Client: The target is the DUF1320 domain-containing protein from Campylobacter: MIDNDELLKELSKKELEELSDLNGNFKINQDVINDAIKDATSFIASFIVIPKNPTPLLKQICTLLTIIELKRKQNYPKENYKDELEKCESLLIKMANGKIPIELKNESKLIVKQRAFKHNDYIMKDWSSVNG
The starting nanobody, numbered sequentially, is: QVQLVESGGGLVQAGGSLRLSCAASGRIFGIKGMGWFRQAPGKEREFVAVVNSVGDSTDYAHSVKGRFTISRDNAKNTVYLQMNSLKPEDTAVYYCAVRAFDPQGFVKSYWGQGTQVTVSS

Folding the sequences together gives this model.
């Protein structure tokens, strides 16, 4: 869902290195970062089906949850991130309930230019028949 | 409130040896790694060596491998750099670095003021 470029929108390179450096090597630890992204993505998946083309808001939530996972791996005090975790959970609940979009729509969903008998209803990839 | 005190720098002839020491003191709540960096005039600071607290692993810059040895004394929170077979290219200010938790539990990096090493030909 995200990579280091998304994390660097929220963190400096120095901050990302320090937060990922569980072993004290004075180097960015990409394996730790990848595990945190995986854990954040799994957490999101407990609320919603992960879309192919996520919205910017969903990417930001994944980014913030990844940073929270990195903080947890470093044993940061829970009050450092608990409020942000609660905000992310609240947004995920709204996404799960359909109140916030999760996917960018390029063409989609059967919003079709019908000529027809139809007004601006759905895009229908195969509206010549009636699939719907 | 973390203080790093470096010592052991000086002037030495090529082929000679020096041993740098860096003692860490103050409110340090778990050292994750200790290391050395150096900066020659007109160049950027570069990594020299690190020893971490997990498995006592060490790593070295390619340019010093086989000539320099890093070690630590955990009881004294002190890191050492034994520099053998010194070359004029090793001339630099050497900085001690510590990565550790601060009093609030956040990971931080701490740096010493540096010690001059000058290798004459």
């Amino acid at each position: 869902m995200i990579d280091n470029d998304e994390l660097l929108k929220e963190l400096s390179k120095k901050e990302l290195e320090e937060l990922s450096d569980l072993n004290g090597n004075f180097k960015i630890n990409q394996d730790v970062i990848n595990d945190a992204i995986k854990d954040a993505t799994s957490f999101i998946a407990s609320f919603i089906v992960i879309p192919k083309n996520p919205t910017p808001l969903l990417k930001q939530i994944c980014t913030l949850l990844t940073i929270i996972e990195l903080k947890r791996k470093q044993n940061y005090p829970k009050e450092n991130y608990k409020d942000e975790l609660e905000k992310c959970e609240s947004l995920l609940i709204k996404m799960a309930n359909g109140k916030i979009p999760i996917e960018l729509k390029n063409e989609s969903k059967l919003i079709v230019k019908q000529r027809a008998f139809k007004h601006n209803d759905y895009i229908m990839k195969d509206w010549s028949s009636v699939n719907g | 409130q973390v203080q790093l005190v470096e010592s052991g720098g000086g002037l030495v002839q090529a082929g000679g040896s020096l041993r740098l020491s860096c003692a860490a003191s103050g409110r340090i709540f778990g050292i994750k790694g200790m290391g050395w960096f150096r900066q020659a005039p007109g160049k950027e600071r570069e990594f020299v060596a690190v020893v971490n607290s997990v498995g006592d692993s060490t790593d070295y810059a390619h340019s010093v491998k086989g000539r320099f040895t890093i070690s630590r004394d955990n009881a004294k929170n002190t890191v050492y750099l034994q520099m053998n077979s010194l070359k004029p290219e090793d001339t630099a200010v050497y900085y001690c670095a510590v990565r550790a938790f601060d009093p609030q539990g956040f990971v931080k990096s701490y740096w010493g003021q540096g010690t001059q090493v000058t290798v004459s030909s």

Consultant: Every structure and binding outcome here is a computed prediction, not a measurement.

Client: The binder's N52, in CDR2, grazes target N23, G24 and N25. Does N to R at position 52 disrupt association?

Consultant: No, predicted association is about the same, so the start remains the running best. R52 hydrogen-bonds to N25, but binder D59 loses its salt bridge to target K27, and K32 and V50 lose packing, probably offsetting the gain.

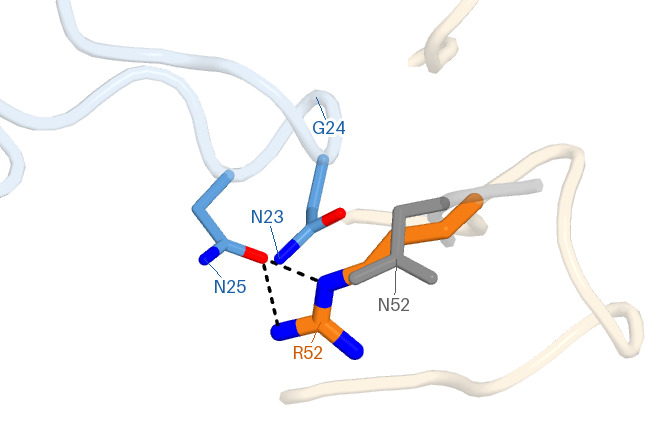
N to R at position 52 near target N23, G24 and N25, with the old side chain gray, the new orange and target residues blue. Each close-up shows one of several predicted models, with close polar atoms joined by dashes; some don't hold up in repeat predictions, and the text doesn't count them.

Client: G33, in CDR1, lightly touches target G24 and F26. Does G to S at position 33 bind better or worse?

Consultant: Far worse, by prediction. No reliable pose emerges, suggesting little room for a side chain here.

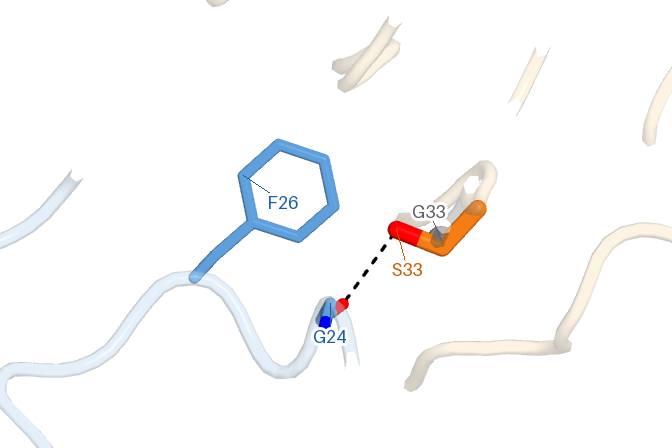
G to S at position 33, with target G24 and F26.

Client: In CDR3, F106 rests against target Y76, P77 and N80, while V107 contacts E18, Q74 and Y76. Is a variant combining G to S at position 33, F to E at 106 and V to I at 107 stronger?

Consultant: No, it is predicted to be much weaker. The pose shifts: E106 forms a salt bridge with target K71, but binder K32 loses target L22 and D59 loses K27. S33, now against G24, is the likely cause, given its effect alone.

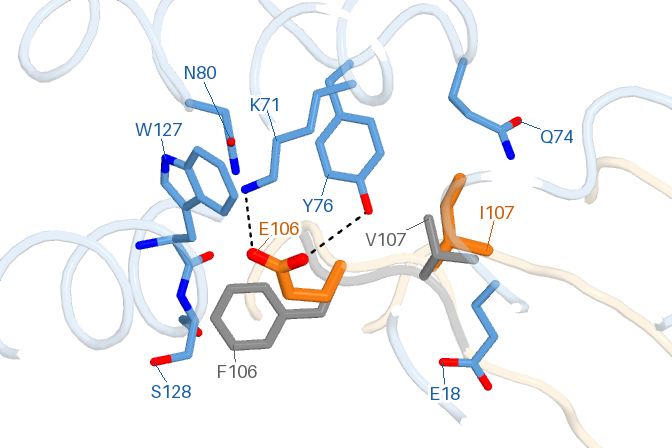
Substitutions at 106 and 107, the old binder overlaid on the new pose, near target K71, Q74 and Y76.

Client: M34, in CDR1, only brushes target F26. How would M to E at position 34 change engagement?

Consultant: It weakens predicted engagement. E34 brushes F26 just as lightly, so contacts don't explain it. This position usually faces a nanobody's core, where a charge is probably costly.

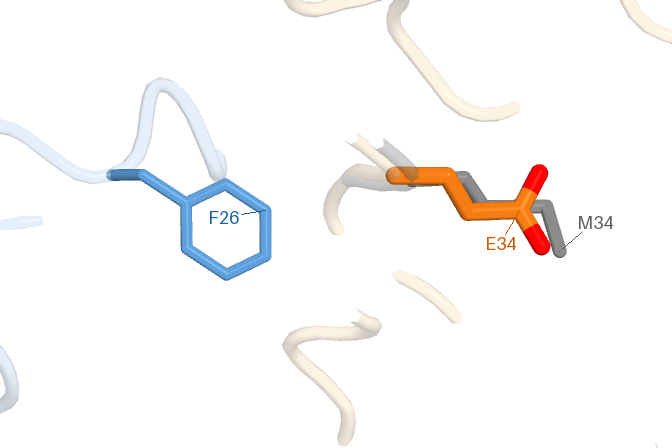
M to E at position 34, with target F26.

Client: A97, at the base of CDR3, sits against target F26. Does A to L at position 97 give the target a stronger partner?

Consultant: No, a far weaker one in the model, with no dependable pose. Leucine probably takes space the F26 ring needs.

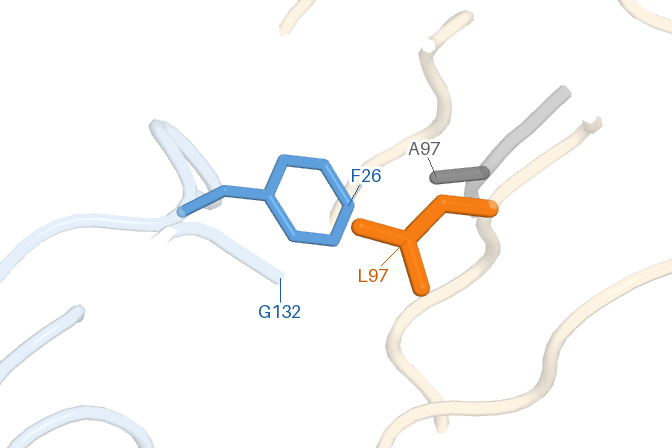
A to L at position 97, with target F26 and G132.

Client: CDR3's D102 makes no lasting target contact, while F106 and V107 both touch target Y76. Do D to N at position 102, F to E at 106 and V to I at 107 disrupt association?

Consultant: No, predicted association improves, and this becomes the running best. I107 keeps the backbone hydrogen bond to Y76 and adds packing against L19 and Y76. E106 stays against Y76 and hydrogen-bonds to N80, while N102 remains out of contact. Fuller hydrophobic packing may help, but this variant cannot apportion credit.

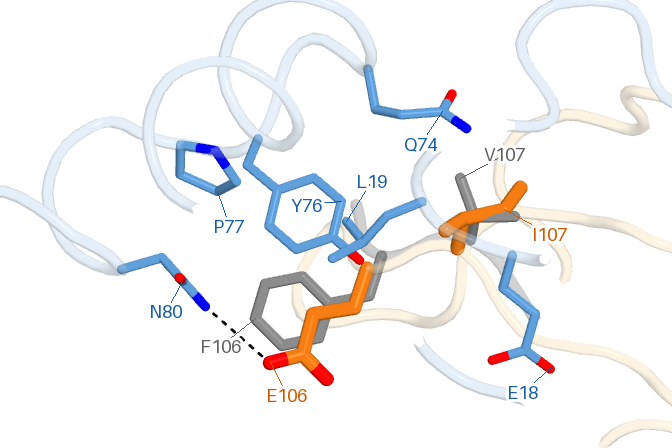
Substitutions at 106 and 107, with target E18, L19, Q74, Y76 and N80.

Client: In CDR3, G105 skims target Y76 and P77, I107 nestles among E18, L19, Q74 and Y76, and S109 hydrogen-bonds to E18. Should I order G to N at position 105, I to Y at 107 and S to Y at 109?

Consultant: Predicted binding drops sharply, and no convincing pose forms. The tyrosines may crowd this surface, or the loop may need its glycine; the effects cannot be separated here.

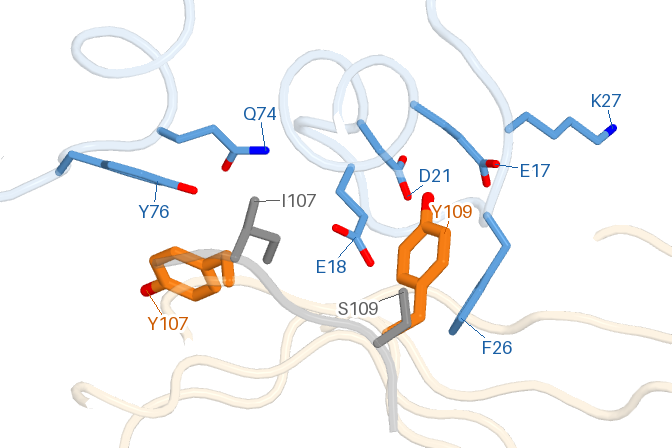
Tyrosines at 107 and 109, overlaid on the earlier pose, near target E18, Q74 and Y76.

Client: N52 now just grazes target N23. Is N to R at position 52 stronger than the current running best?

Consultant: Yes, it is predicted to be stronger and becomes the running best. R52 lies along N23 and G24 and hydrogen-bonds to N25. The D59 salt bridge goes again, but this time binder K32 gains packing on target L22. The altered CDR3 may let the long side chain settle better along this loop, so a substitution's value can depend on its background.

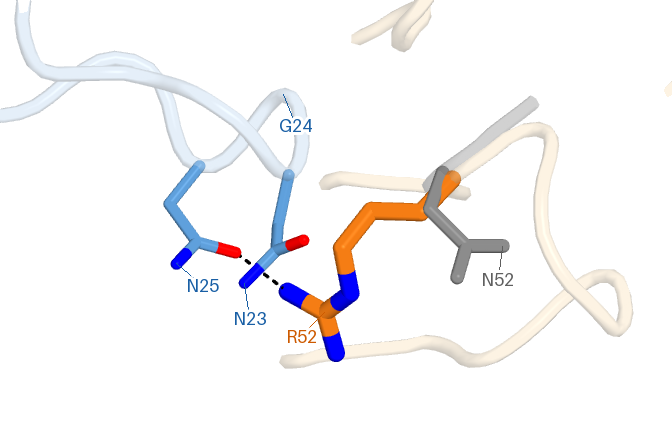
N to R at position 52, with target N23, G24 and N25.

Client: I107 touches target E18, L19, Q74 and Y76. How would reverting I to V at position 107 change engagement?

Consultant: It weakens modelled engagement. Valine keeps the backbone hydrogen bond but loses packing with L19 and Y76. Isoleucine's extra carbon apparently fills a useful hydrophobic space.

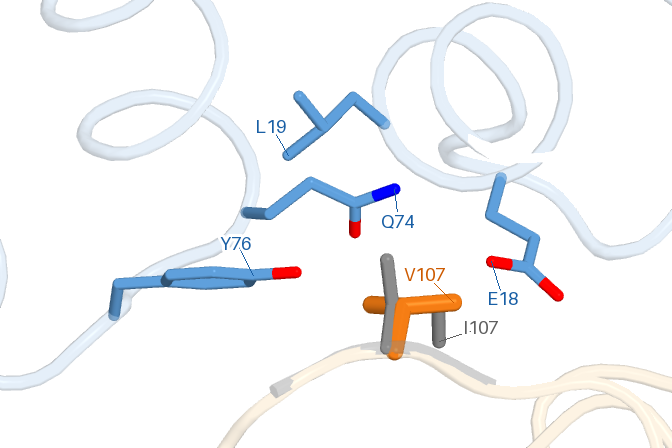
I to V at position 107, with target E18, L19, Q74 and Y76.

Client: K32, in CDR1, lies against target L22 and hydrogen-bonds to its backbone and to Q74. Does K to Y at position 32 make a stronger partner?

Consultant: No, a much weaker one is predicted, without a trustworthy pose. A rigid ring probably cannot reach those acceptors as lysine's flexible chain and amino group do.

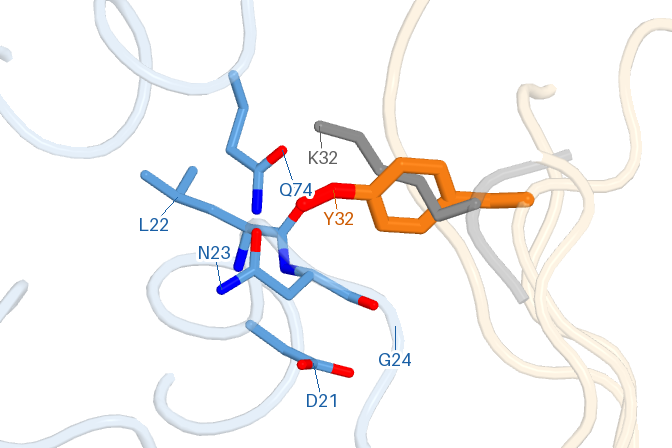
K to Y at position 32, with target L22 and Q74.

Client: G33 and G105 hardly meet the target, while E106 contacts its Y76 and N80. Do G to R at position 33, G to Q at 105 and E to H at 106 disrupt association?

Consultant: Yes, severely in the prediction, which settles on no pose. Arginine where even serine was costly is a likely cause, though the other substitutions may contribute.

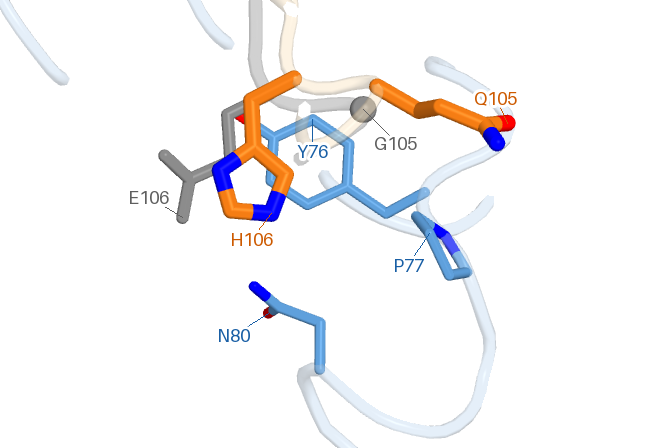
Substitutions at 105 and 106, overlaid on the earlier pose, with target Y76, P77 and N80.

Client: V98, in CDR3, has only marginal contact with target F26. Does V to F at position 98 bind better or worse?

Consultant: Neither; predicted binding is about the same, and the running best stays. F98 makes equally little contact, so it probably points away from the target.

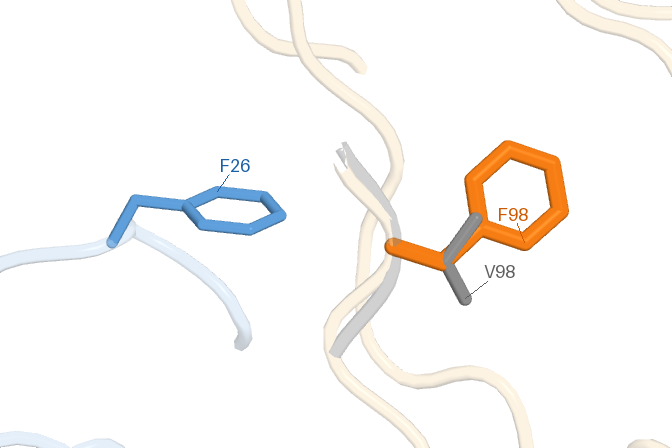
V to F at position 98, with target F26.

Client: M34 and V98 brush target F26, and E106 touches Y76 and N80. Is the variant with M to W at position 34, V to A at 98 and E to M at 106 stronger?

Consultant: No, it is predicted to be equivalent and is not carried forward. W34 and A98 remain peripheral, and M106 keeps Y76 but loses the N80 hydrogen bond. That bond may be dispensable, or offset by binder R99's new salt bridge to target E18.

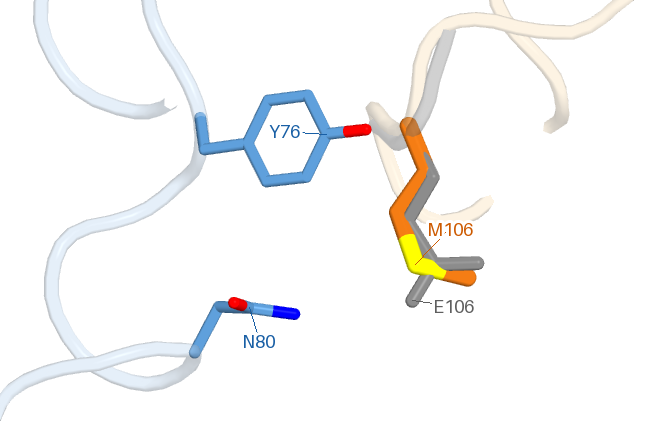
E to M at position 106, with target Y76 and N80.

Client: G33 still makes only faint contact with target G24 and F26. How would G to D at position 33 change engagement?

Consultant: It greatly weakens predicted engagement. D33 presses against both, and new polar contacts appear elsewhere, but neighbouring K32 loses its hold on target L22 and Q74. Again, a side chain here seems to dislodge CDR1.

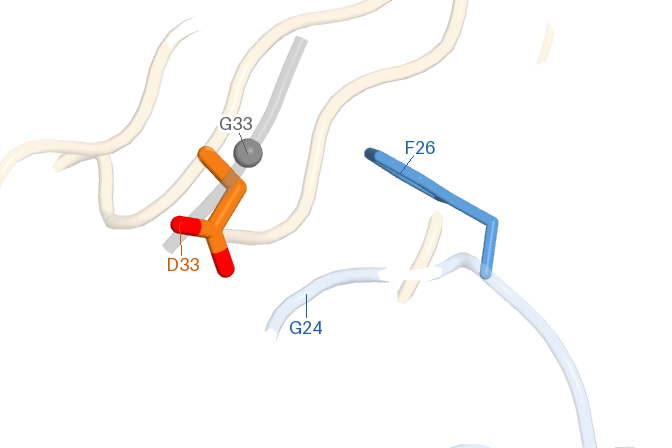
G to D at position 33, with target G24 and F26.

Client: K32 bonds to target L22 and Q74, V98 brushes F26, and I107 reaches L19. Do K to N at position 32, V to L at 98 and I to V at 107 make a stronger partner?

Consultant: No, a far weaker one, by prediction. N32 bonds to the target's D21 backbone instead, L98 stays peripheral, and V107 loses L19. Valine alone cost less, so asparagine's short reach probably adds to the loss.

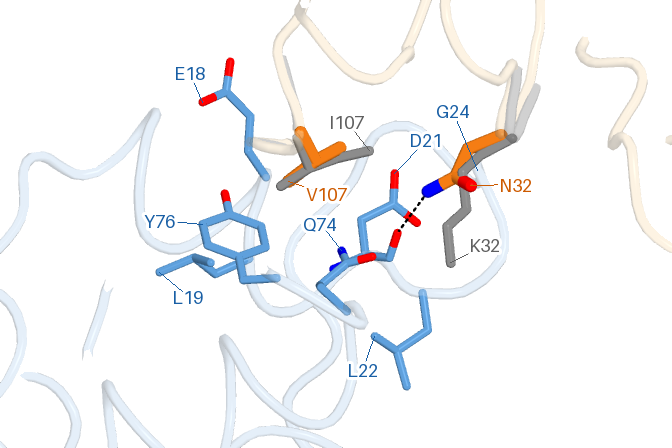
Substitutions at 32 and 107, with target L19, D21, L22 and Q74.

Client: K32 holds target L22 and Q74, R52 spans N23 to N25, and A97 meets F26. Do K to L at position 32, R to A at 52 and A to M at 97 disrupt association?

Consultant: Yes, predicted association falls drastically, leaving no credible pose. L32 and A52 have no side-chain hydrogen-bond donors, and M97 may crowd F26; any of these could contribute.

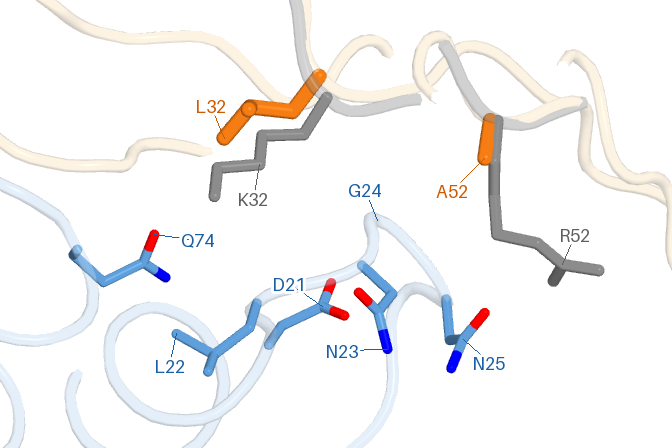
Substitutions at 32 and 52, overlaid on the earlier pose, with target L22, N23, N25 and Q74.

Client: G105 skims target Y76 and P77. Does G to S at position 105 bind better or worse?

Consultant: Far worse in the model. S105 rests against P77 and the main contacts survive, so they don't explain the drop. CDR3 may need a backbone bend that suits glycine.

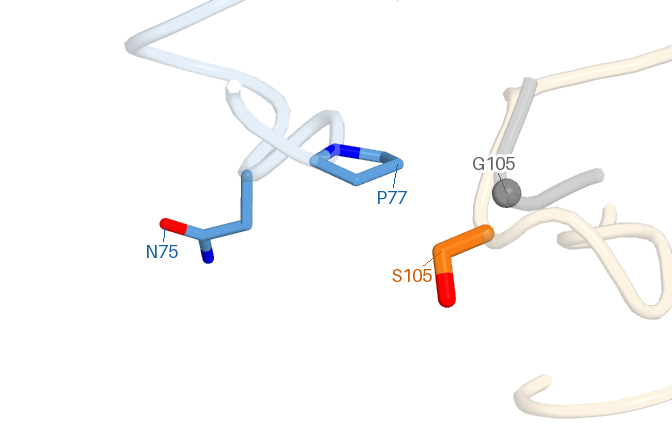
G to S at position 105, with target N75 and P77.

Client: Which design is best overall?

Consultant: The one with N to R at position 52, D to N at 102, F to E at 106 and V to I at 107. It is predicted to bind far better than the start, with a confidently modelled interface: QVQLVESGGGLVQAGGSLRLSCAASGRIFGIKGMGWFRQAPGKEREFVAVVRSVGDSTDYAHSVKGRFTISRDNAKNTVYLQMNSLKPEDTAVYYCAVRAFNPQGEIKSYWGQGTQVTVSS

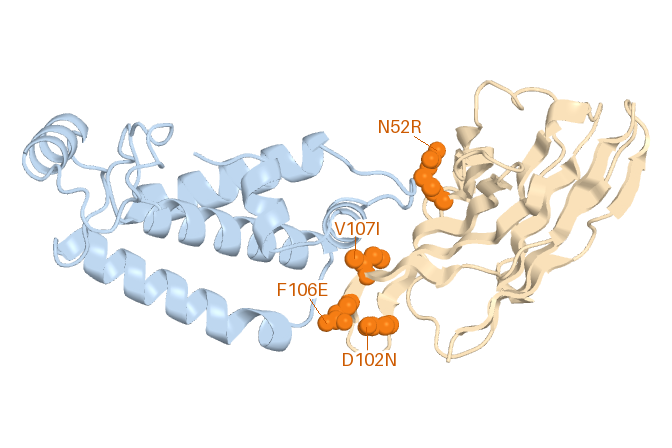
The final complex, target pale blue and binder pale orange, with side chains that differ from the start as orange spheres.

Client: What does this target want from a binder?

Consultant: The predictions favor enclosing the target's loop residue F26 with binder F37, V50, R99 and a small A97. Long, basic side chains suit the surrounding polar groups: K32 for the L22 backbone and Q74, R99 for acidic E17 and D21, and, with the revised CDR3, R52 for N23 to N25. Isoleucine is favored over valine at 107, filling the space by target L19 and Y76, while S109 hydrogen-bonds to E18.

Positions 98 and 106 appear more tolerant. The predictions disfavor replacing K32, adding bulk at 97, placing an acid at 34, or giving G33 or G105 a side chain, however little those glycines touch the target.